# A nanobody against an HxlR family transcriptional regulator

The surface covered by this nanobody spans helices, strands and adjoining loops of an HxlR family transcriptional regulator from Chitinophaga. It mixes positively charged arginines with nonpolar and uncharged polar side chains. All structures and outcomes described here are computed predictions, and none comes from an experiment.

Target sequence: MKQTIPTKYTYCPVEHVTAIAGSRWKLIIVYVLRERTMRFGQLHAIVGDISAKVLTNCLRELEADEVLVRHAISPSRVEYSLTEKGRELVPILVELVKWDKKFFPAAVEKVA

Starting nanobody: QVQLVETGGGLVQAGGSLRLSCVASGGTFGDYVMGWFRQAPGKERDFVAGIIIEIDLSYYQDSVKGRFTISRDNAKNTVYLQMNSLKPEDTAVYYCKATEYDDDDPDPLLDVWGRGTLVTVSS

Structure prediction before any mutation:
């Protein structure tokens, strides 16, 4: 796939990961898959308030970015798991979670 | 045909406990994602707790974490909801739900609700 030549320069040290990190759904999917393979219905249940269409699109995009692999084990069983690239994102996500909790502690609880 | 039957509802004082049961008949229990939802009068049906039967993985709405525990008994095709430290705001009709998706199709193969069981928590 050829990239469009930009008309203006923008410095972005995290250019490619922004397509993943800018989607809360994709971050949740990667985090959920950190410990095990999962089927579509299992992912849909754990991620929660996501439509089946949005989940399908997120999975397709993550597969295209080689963050996860879709395994058709049999005609009736399809599983998703992280690639090596995807697994290397997990500790980075963990550090983001720590940062988030440090600077945005349970604000609702402080108000209550 | 898959059918879900809830039992265990009733009247309980605040701070008390109840255990709900949902027996699934028909189909393949291990393929289900099952859960509990509740509907207070005049409100929409809200998620409470869920369990992925195949891998025994439970997940909860924040408001019930630490108070409610969902579990399964594969031998009895049954899911339980142990509700502790009950509050008046937990008063609702509790519905069991079972879902199964085709692994290749975003449309569900199965999306079934039980008839519900009433839980009333008095102060």

Residues are numbered sequentially along each chain, without an antibody numbering scheme.

At the start, all three of the binder's recognition loops (CDRs) reach the target. In CDR1, Val33 rests on target Ala45. In CDR2, Ile52, Leu57 and Tyr59 together cover the target's helical residues Gln42, Ala45 and Ile46, while Glu54 pairs with target Arg39 and Arg77. In CDR3, Tyr101 lies against target Phe40, Gly41 and His44, Asp103 and Asp104 pair with target Arg39 and Arg70 respectively, and Pro106 touches target Ala52. Each design is made from, and compared with, the best one so far, called the current lead.

1. The takeaway for D103G+D104F is that predicted binding deteriorates sharply. In the starting binder, Asp103 forms a salt bridge with target Arg39 and a hydrogen bond to the backbone of target Val78, while Asp104 pairs with target Arg70. The mutations remove both charges, and the variant cannot be placed reliably on the target. Lost polar anchoring is a plausible cause, but this design does not separate the two positions. The starting nanobody remains the current lead.

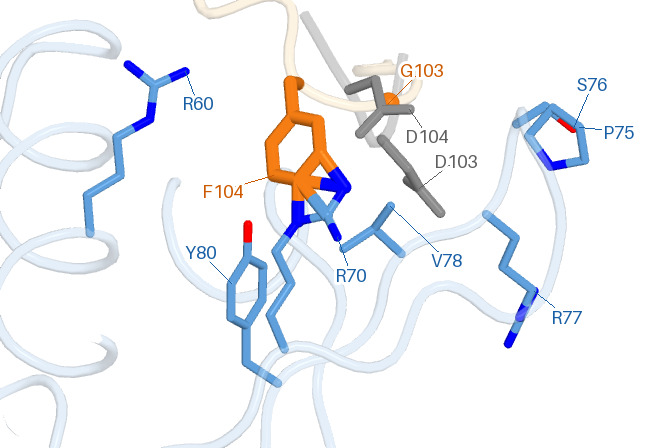
D103G+D104F near target Arg70, Pro75, Ser76, Arg77 and Val78, with old side chains in gray, new ones in orange and target residues in blue. In every panel, a dashed line is a polar contact in that particular model; the description keeps to bonds found in a majority of the models.

2. In this model, P106M appears to leave the binder about as good at binding the target as before. Its Pro106 touches target Ala52, whereas the longer methionine reaches Thr56, another helical residue of the target. One packing contact seems to be traded for another of similar worth, and the mutation is not kept.

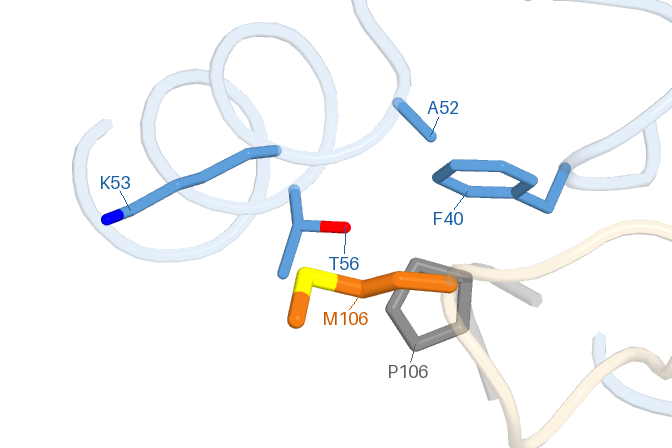
P106M beside target Phe40, Ala52, Lys53 and Thr56.

3. Predicted binding affinity following I55L+D104F turns out higher. In CDR2, Ile55 only grazes target Arg36 and Met38, while leucine, which branches farther from the backbone, settles against Met38 and Gln42. In CDR3, position 104 gives up its salt bridge with target Arg70 and lays a phenyl ring on target Pro75, Ser76 and Val78, where a loop meets a strand. Added packing may outweigh the lost charge pair, although neither mutation can be credited alone. Both are carried forward in the new lead.

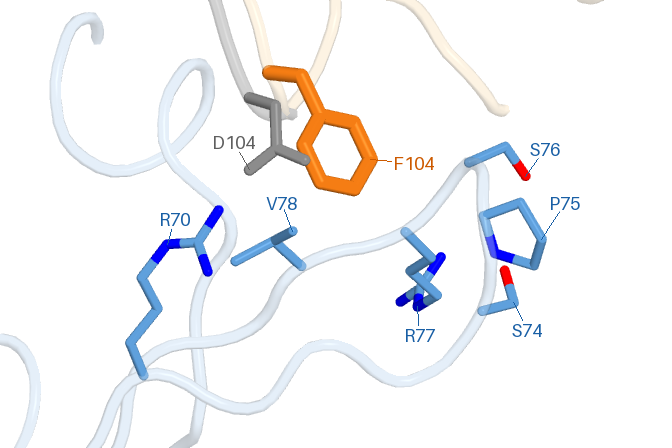
D104F among target Arg70, Pro75, Ser76 and Val78.

4. The computed outcome of I52N+L55F+Y59W+D103V is a greatly destabilized complex. In the current lead, Ile52 and Leu55 meet target Gln42, and Tyr59 covers target Ala45 and Ile46. The mutations make the first polar and enlarge the other two, while valine at binder position 103 can form neither the salt bridge nor the side-chain hydrogen bond of aspartate. No dependable binding geometry emerges to show which change matters, and the lead stands.

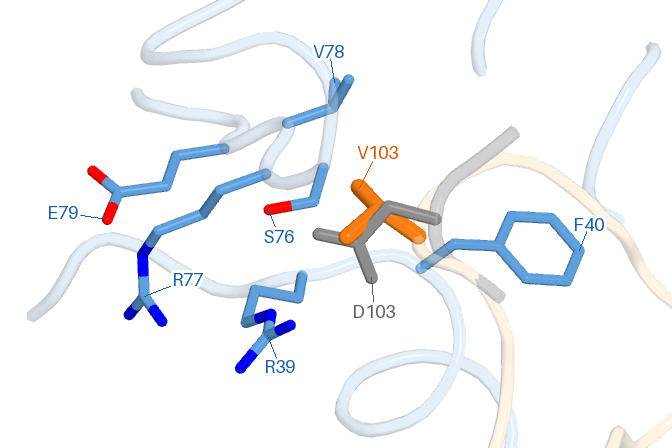
D103V, overlaid on the earlier design's pose, near target Arg39, Phe40, Arg77 and Val78.

5. The E54P+S58M+Y59M+P106R variant is expected to bind far more weakly than the current lead. Binder Glu54 bridges target Arg39 and Arg77 and hydrogen-bonds to Gln42, none of which a proline side chain can do. The binder also loses the Tyr59 ring over target Ala45 and Ile46, and gains a positive charge where Pro106 meets target Phe40 and Ala52. Its Ser58 has no lasting contact to lose. A poorer charge match may contribute, but the variant's placement is uncertain, and it is dropped.

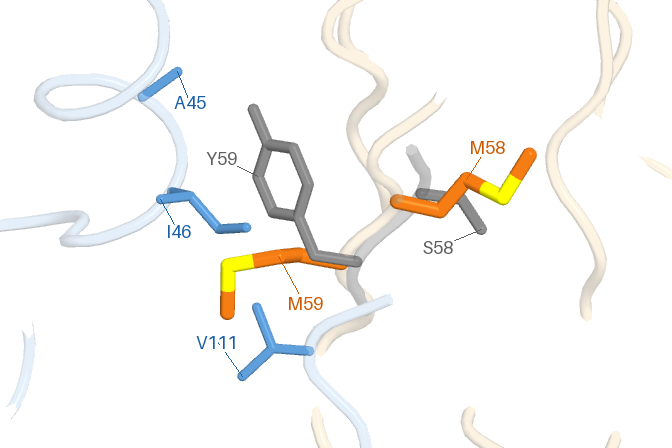
S58M+Y59M, overlaid on the earlier design's pose, with target Ala45, Ile46 and Val111.

6. For L55R+L57P, the takeaway is a steep decline in modelled binding. These CDR2 leucines cover neighboring parts of the target, Leu55 on Met38 and Gln42, and Leu57 on Arg36 and Ile46. Arginine brings positive charge near target Arg36, and proline restricts the loop's backbone. Either could explain why the variant finds no clear seat on the target. Both leucines stay.

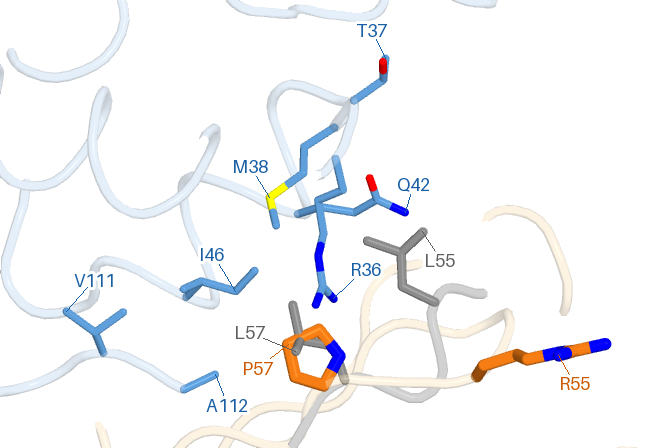
L55R+L57P near target Arg36, Met38, Gln42 and Ile46.

7. In this model, L55G+L57Y+Y101Q+D103E appears to leave the binder much worse at binding the target. Glycine removes the side chain that covers target Met38 and Gln42, tyrosine adds bulk by target Arg36 and Ile46, and glutamine replaces a tyrosine that lies on target Gly41 and hydrogen-bonds to His44. Glutamate keeps the charge at binder position 103, but its extra length may misalign the bonds to target Arg39 and Val78. Without a trustworthy structure these possibilities remain unresolved, and the lead is unchanged.

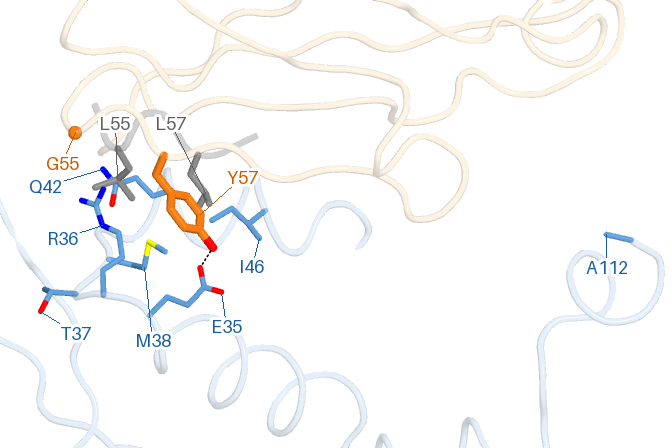
L55G+L57Y beside target Arg36, Met38, Gln42 and Ile46.

8. Computed affinity following L55Y turns out far lower. Leucine fits against target Met38 and Gln42, but with tyrosine in its place the binder has no well-defined position on the target. Because this is a single mutation, the loss belongs to binder position 55. The site probably accommodates a compact aliphatic group more readily than a long, rigid ring, and leucine is retained.

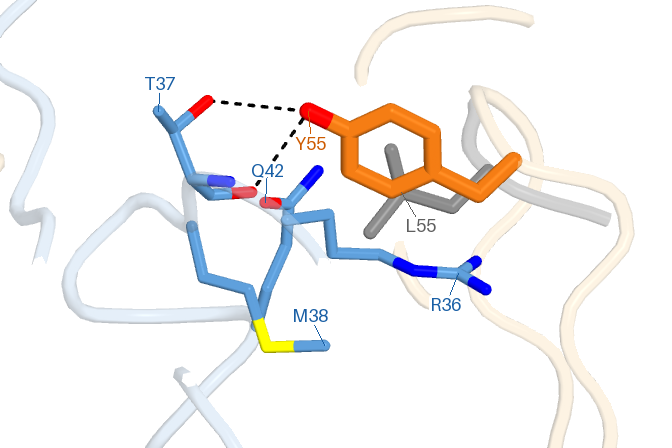
L55Y with target Arg36, Thr37, Met38 and Gln42.

9. The predicted outcome of L55E is a severe destabilization of the complex. An acid might seem suited to a spot near target Arg36, yet no credible arrangement appears to replace leucine's contacts with target Met38 and Gln42. A likely reason is that a carboxylate is costly to strip of water and gains little beside a methionine. The current lead keeps Leu55.

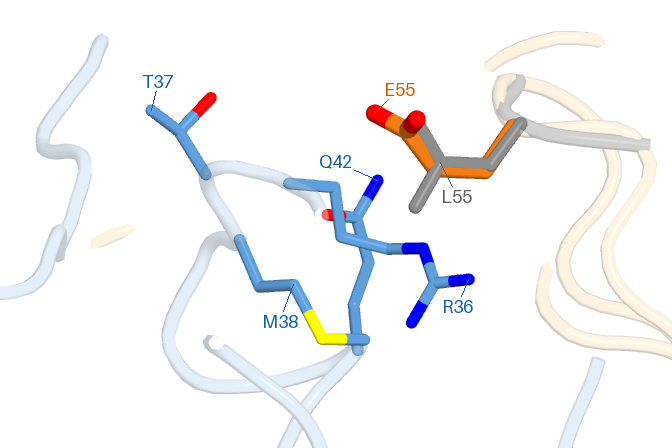
L55E, overlaid on the earlier design's pose, with target Arg36, Thr37, Met38 and Gln42.

10. The D31T+L57V+S58F+F104R variant is predicted to show much weaker binding than the current lead. Binder Asp31 only brushes target Arg39, and Ser58 makes no consistent contact. The other mutations alter established packing: valine shortens the side chain on target Arg36 and Ile46, and arginine replaces the ring on target Pro75, Ser76 and Val78. Repulsion from nearby target Arg70 is conceivable, but the new contacts cannot be assigned and no mutation is isolated. None is kept.

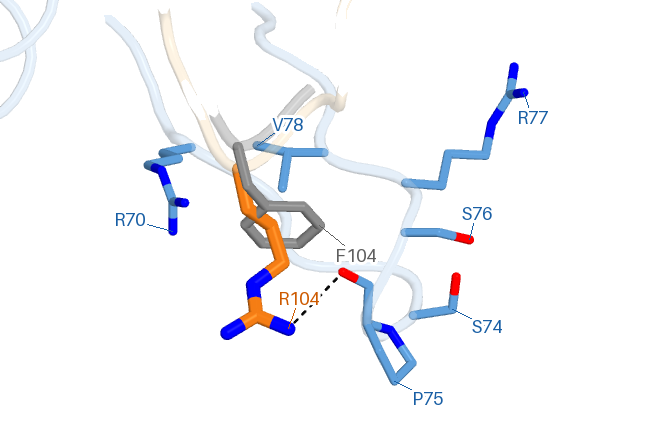
F104R near target Arg70, Pro75, Ser76, Arg77 and Val78.

11. The takeaway for P106H is that predicted binding improves. Binder Pro106 lies against target Phe40 and Ala52. Histidine keeps the Phe40 contact and exchanges Ala52 for Thr56, which it both touches and hydrogen-bonds. Binder Tyr101 also gains contact with target Phe40. Methionine reaches Thr56 without benefit in design 2, albeit in an earlier lead, so the advantage may come from combining a flat ring with a polar group. This design becomes the current lead.

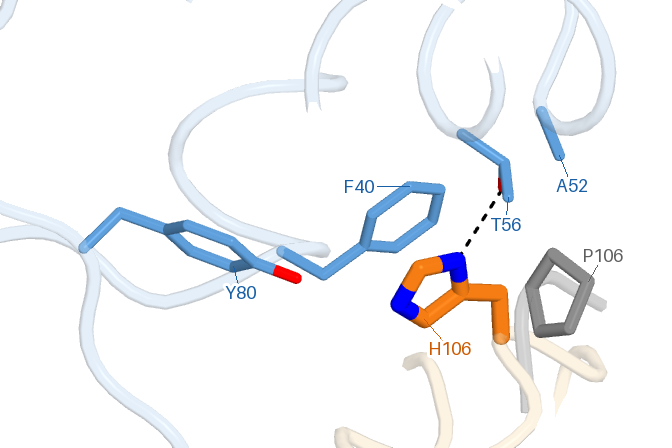
P106H among target Phe40, Ala52, Thr56 and Tyr80.

12. In this model, L55D appears to make the nanobody a far poorer binder. In the current lead, Leu55 rests on target Gln42, whereas the aspartate variant cannot be positioned with any certainty. The shorter acid thus fares like glutamate, suggesting that negative charge is unwelcome at this packing site at either length. Leucine stays.

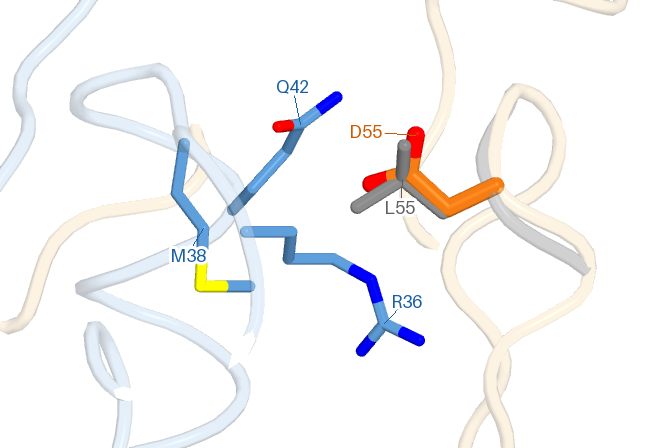
L55D, overlaid on the earlier design's pose, with target Arg36, Met38 and Gln42.

13. Modelled affinity following D31G+Y59E+Y101F+F104I turns out much lower. In the current lead, Asp31 forms a salt bridge with target Arg39, which glycine cannot make. Glutamate puts a charge where binder Tyr59 covers the target's nonpolar Ala45 and Ile46, and isoleucine replaces the broad ring on target Ala72, Pro75, Ser76 and Val78. Binder position 101, on target Phe40, Gly41 and His44, loses only a hydroxyl. The variant yields no reliable complex from which to apportion the loss, and it is set aside.

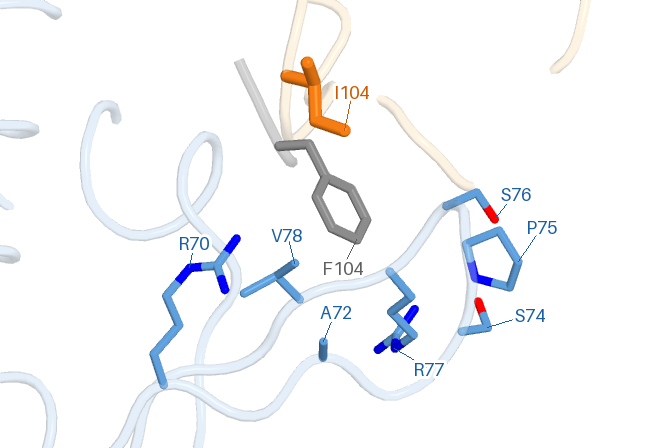
F104I, overlaid on the earlier design's pose, near target Ala72, Pro75, Ser76 and Val78.

14. The computed outcome of I52P+E54V+L57F+D103V is a far less stable complex. Binder Glu54 and Asp103 both engage target Arg39 and Arg77, and valines erase their salt bridges and side-chain hydrogen bonds. The binder's Ile52 and Leu57, both against target Ile46, change shape as well. Depriving the arginines of these partners is a reasonable explanation, though the variant has no settled orientation in which to check it. The lead is retained.

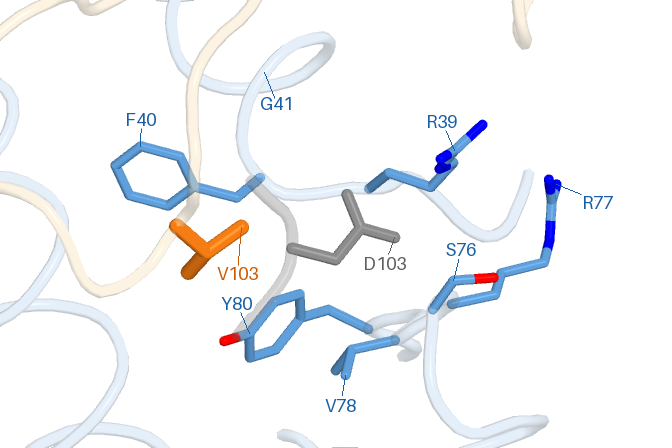
D103V, overlaid on the earlier design's pose, with target Arg39, Phe40, Arg77, Val78 and Tyr80.

15. The Y32L+Y101F+D105T+D107E variant is expected to bind more strongly than the current lead. Binder Phe101 covers target Phe40, Gly41 and His44 just as tyrosine does, and binder positions 32, 105 and 107 have no persistent target contact before or after. The contacts therefore do not explain the gain, although an effect on loop shape is possible. All four mutations pass into the new lead.

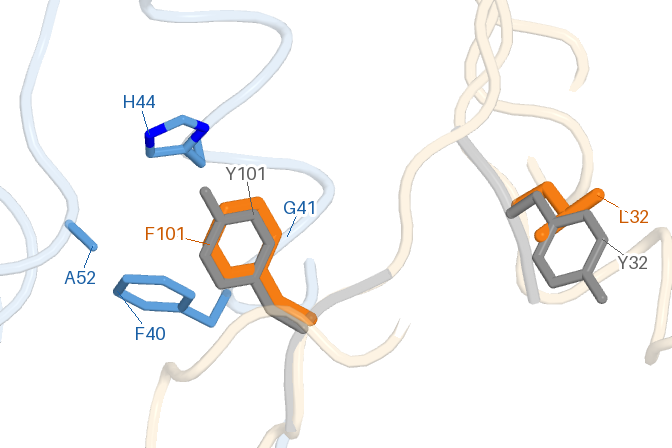
Y32L+Y101F with target Phe40, Gly41, His44 and Ala52.

16. For F101Y, the takeaway is that predicted binding holds roughly steady. Either ring lies on target Phe40, Gly41 and His44, so the hydroxyl seems to matter little. This reversal suggests that the gain in design 15 comes from one or more of Y32L, D105T and D107E. Phe101 is kept.

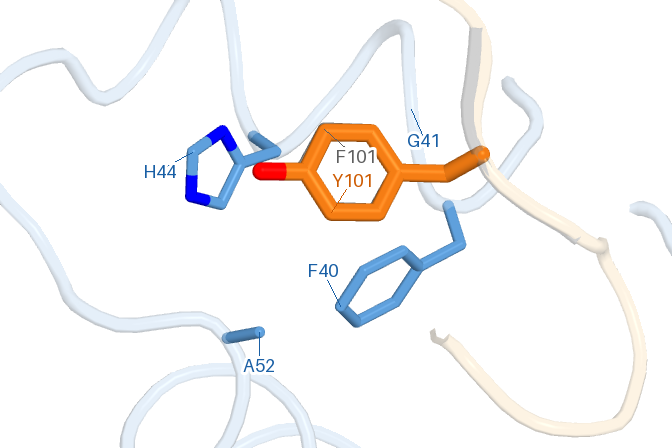
F101Y beside target Phe40, Gly41, His44 and Ala52.

The best design overall is design 15, which carries Y32L+I55L+Y101F+D104F+D105T+P106H+D107E. It is predicted to bind far better than the starting nanobody, and its interface is modelled with confidence.

Final nanobody: QVQLVETGGGLVQAGGSLRLSCVASGGTFGDLVMGWFRQAPGKERDFVAGIIIELDLSYYQDSVKGRFTISRDNAKNTVYLQMNSLKPEDTAVYYCKATEFDDFTHEPLLDVWGRGTLVTVSS

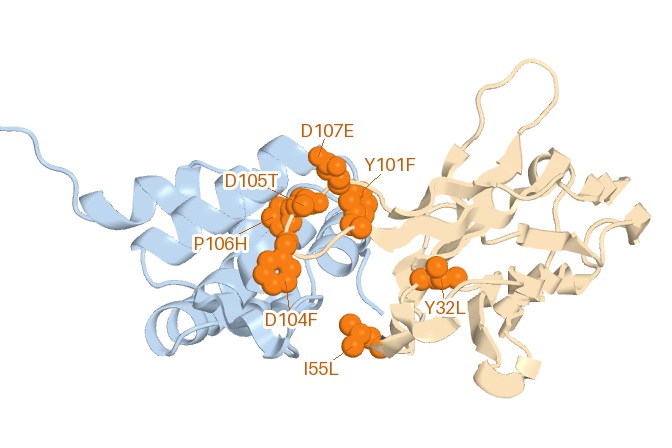
The whole final complex, with the target in pale blue, the binder in pale orange and side chains that differ from the start as orange spheres.

The predictions favor a binder that meets this target's Arg39 and Arg77 with acids and covers the surrounding surface with well-fitted, uncharged side chains. Binder Asp31, Glu54 and Asp103 all pair with target Arg39. Glu54 also engages target Arg77 and Gln42, and Asp103 holds the backbone of target Val78. Every design that alters these acids fares much worse, although each also carries other mutations.

Around the target's Gln42, Ala45 and Ile46, the favored binder keeps aliphatic residues at positions 33, 52, 55 and 57 and tyrosine at 59. In CDR3, the predictions favor rings: phenylalanine or tyrosine at 101 over target Phe40, Gly41 and His44, histidine at 106 bonded to target Thr56, and phenylalanine at 104 on target Pro75, Ser76 and Val78, whose benefit is seen only together with I55L. The clearest things to avoid are an acid or a bulky tyrosine in place of binder Leu55. Prolines in CDR2 and added arginines at the interface also look unfavorable, on the weaker evidence of combined mutations.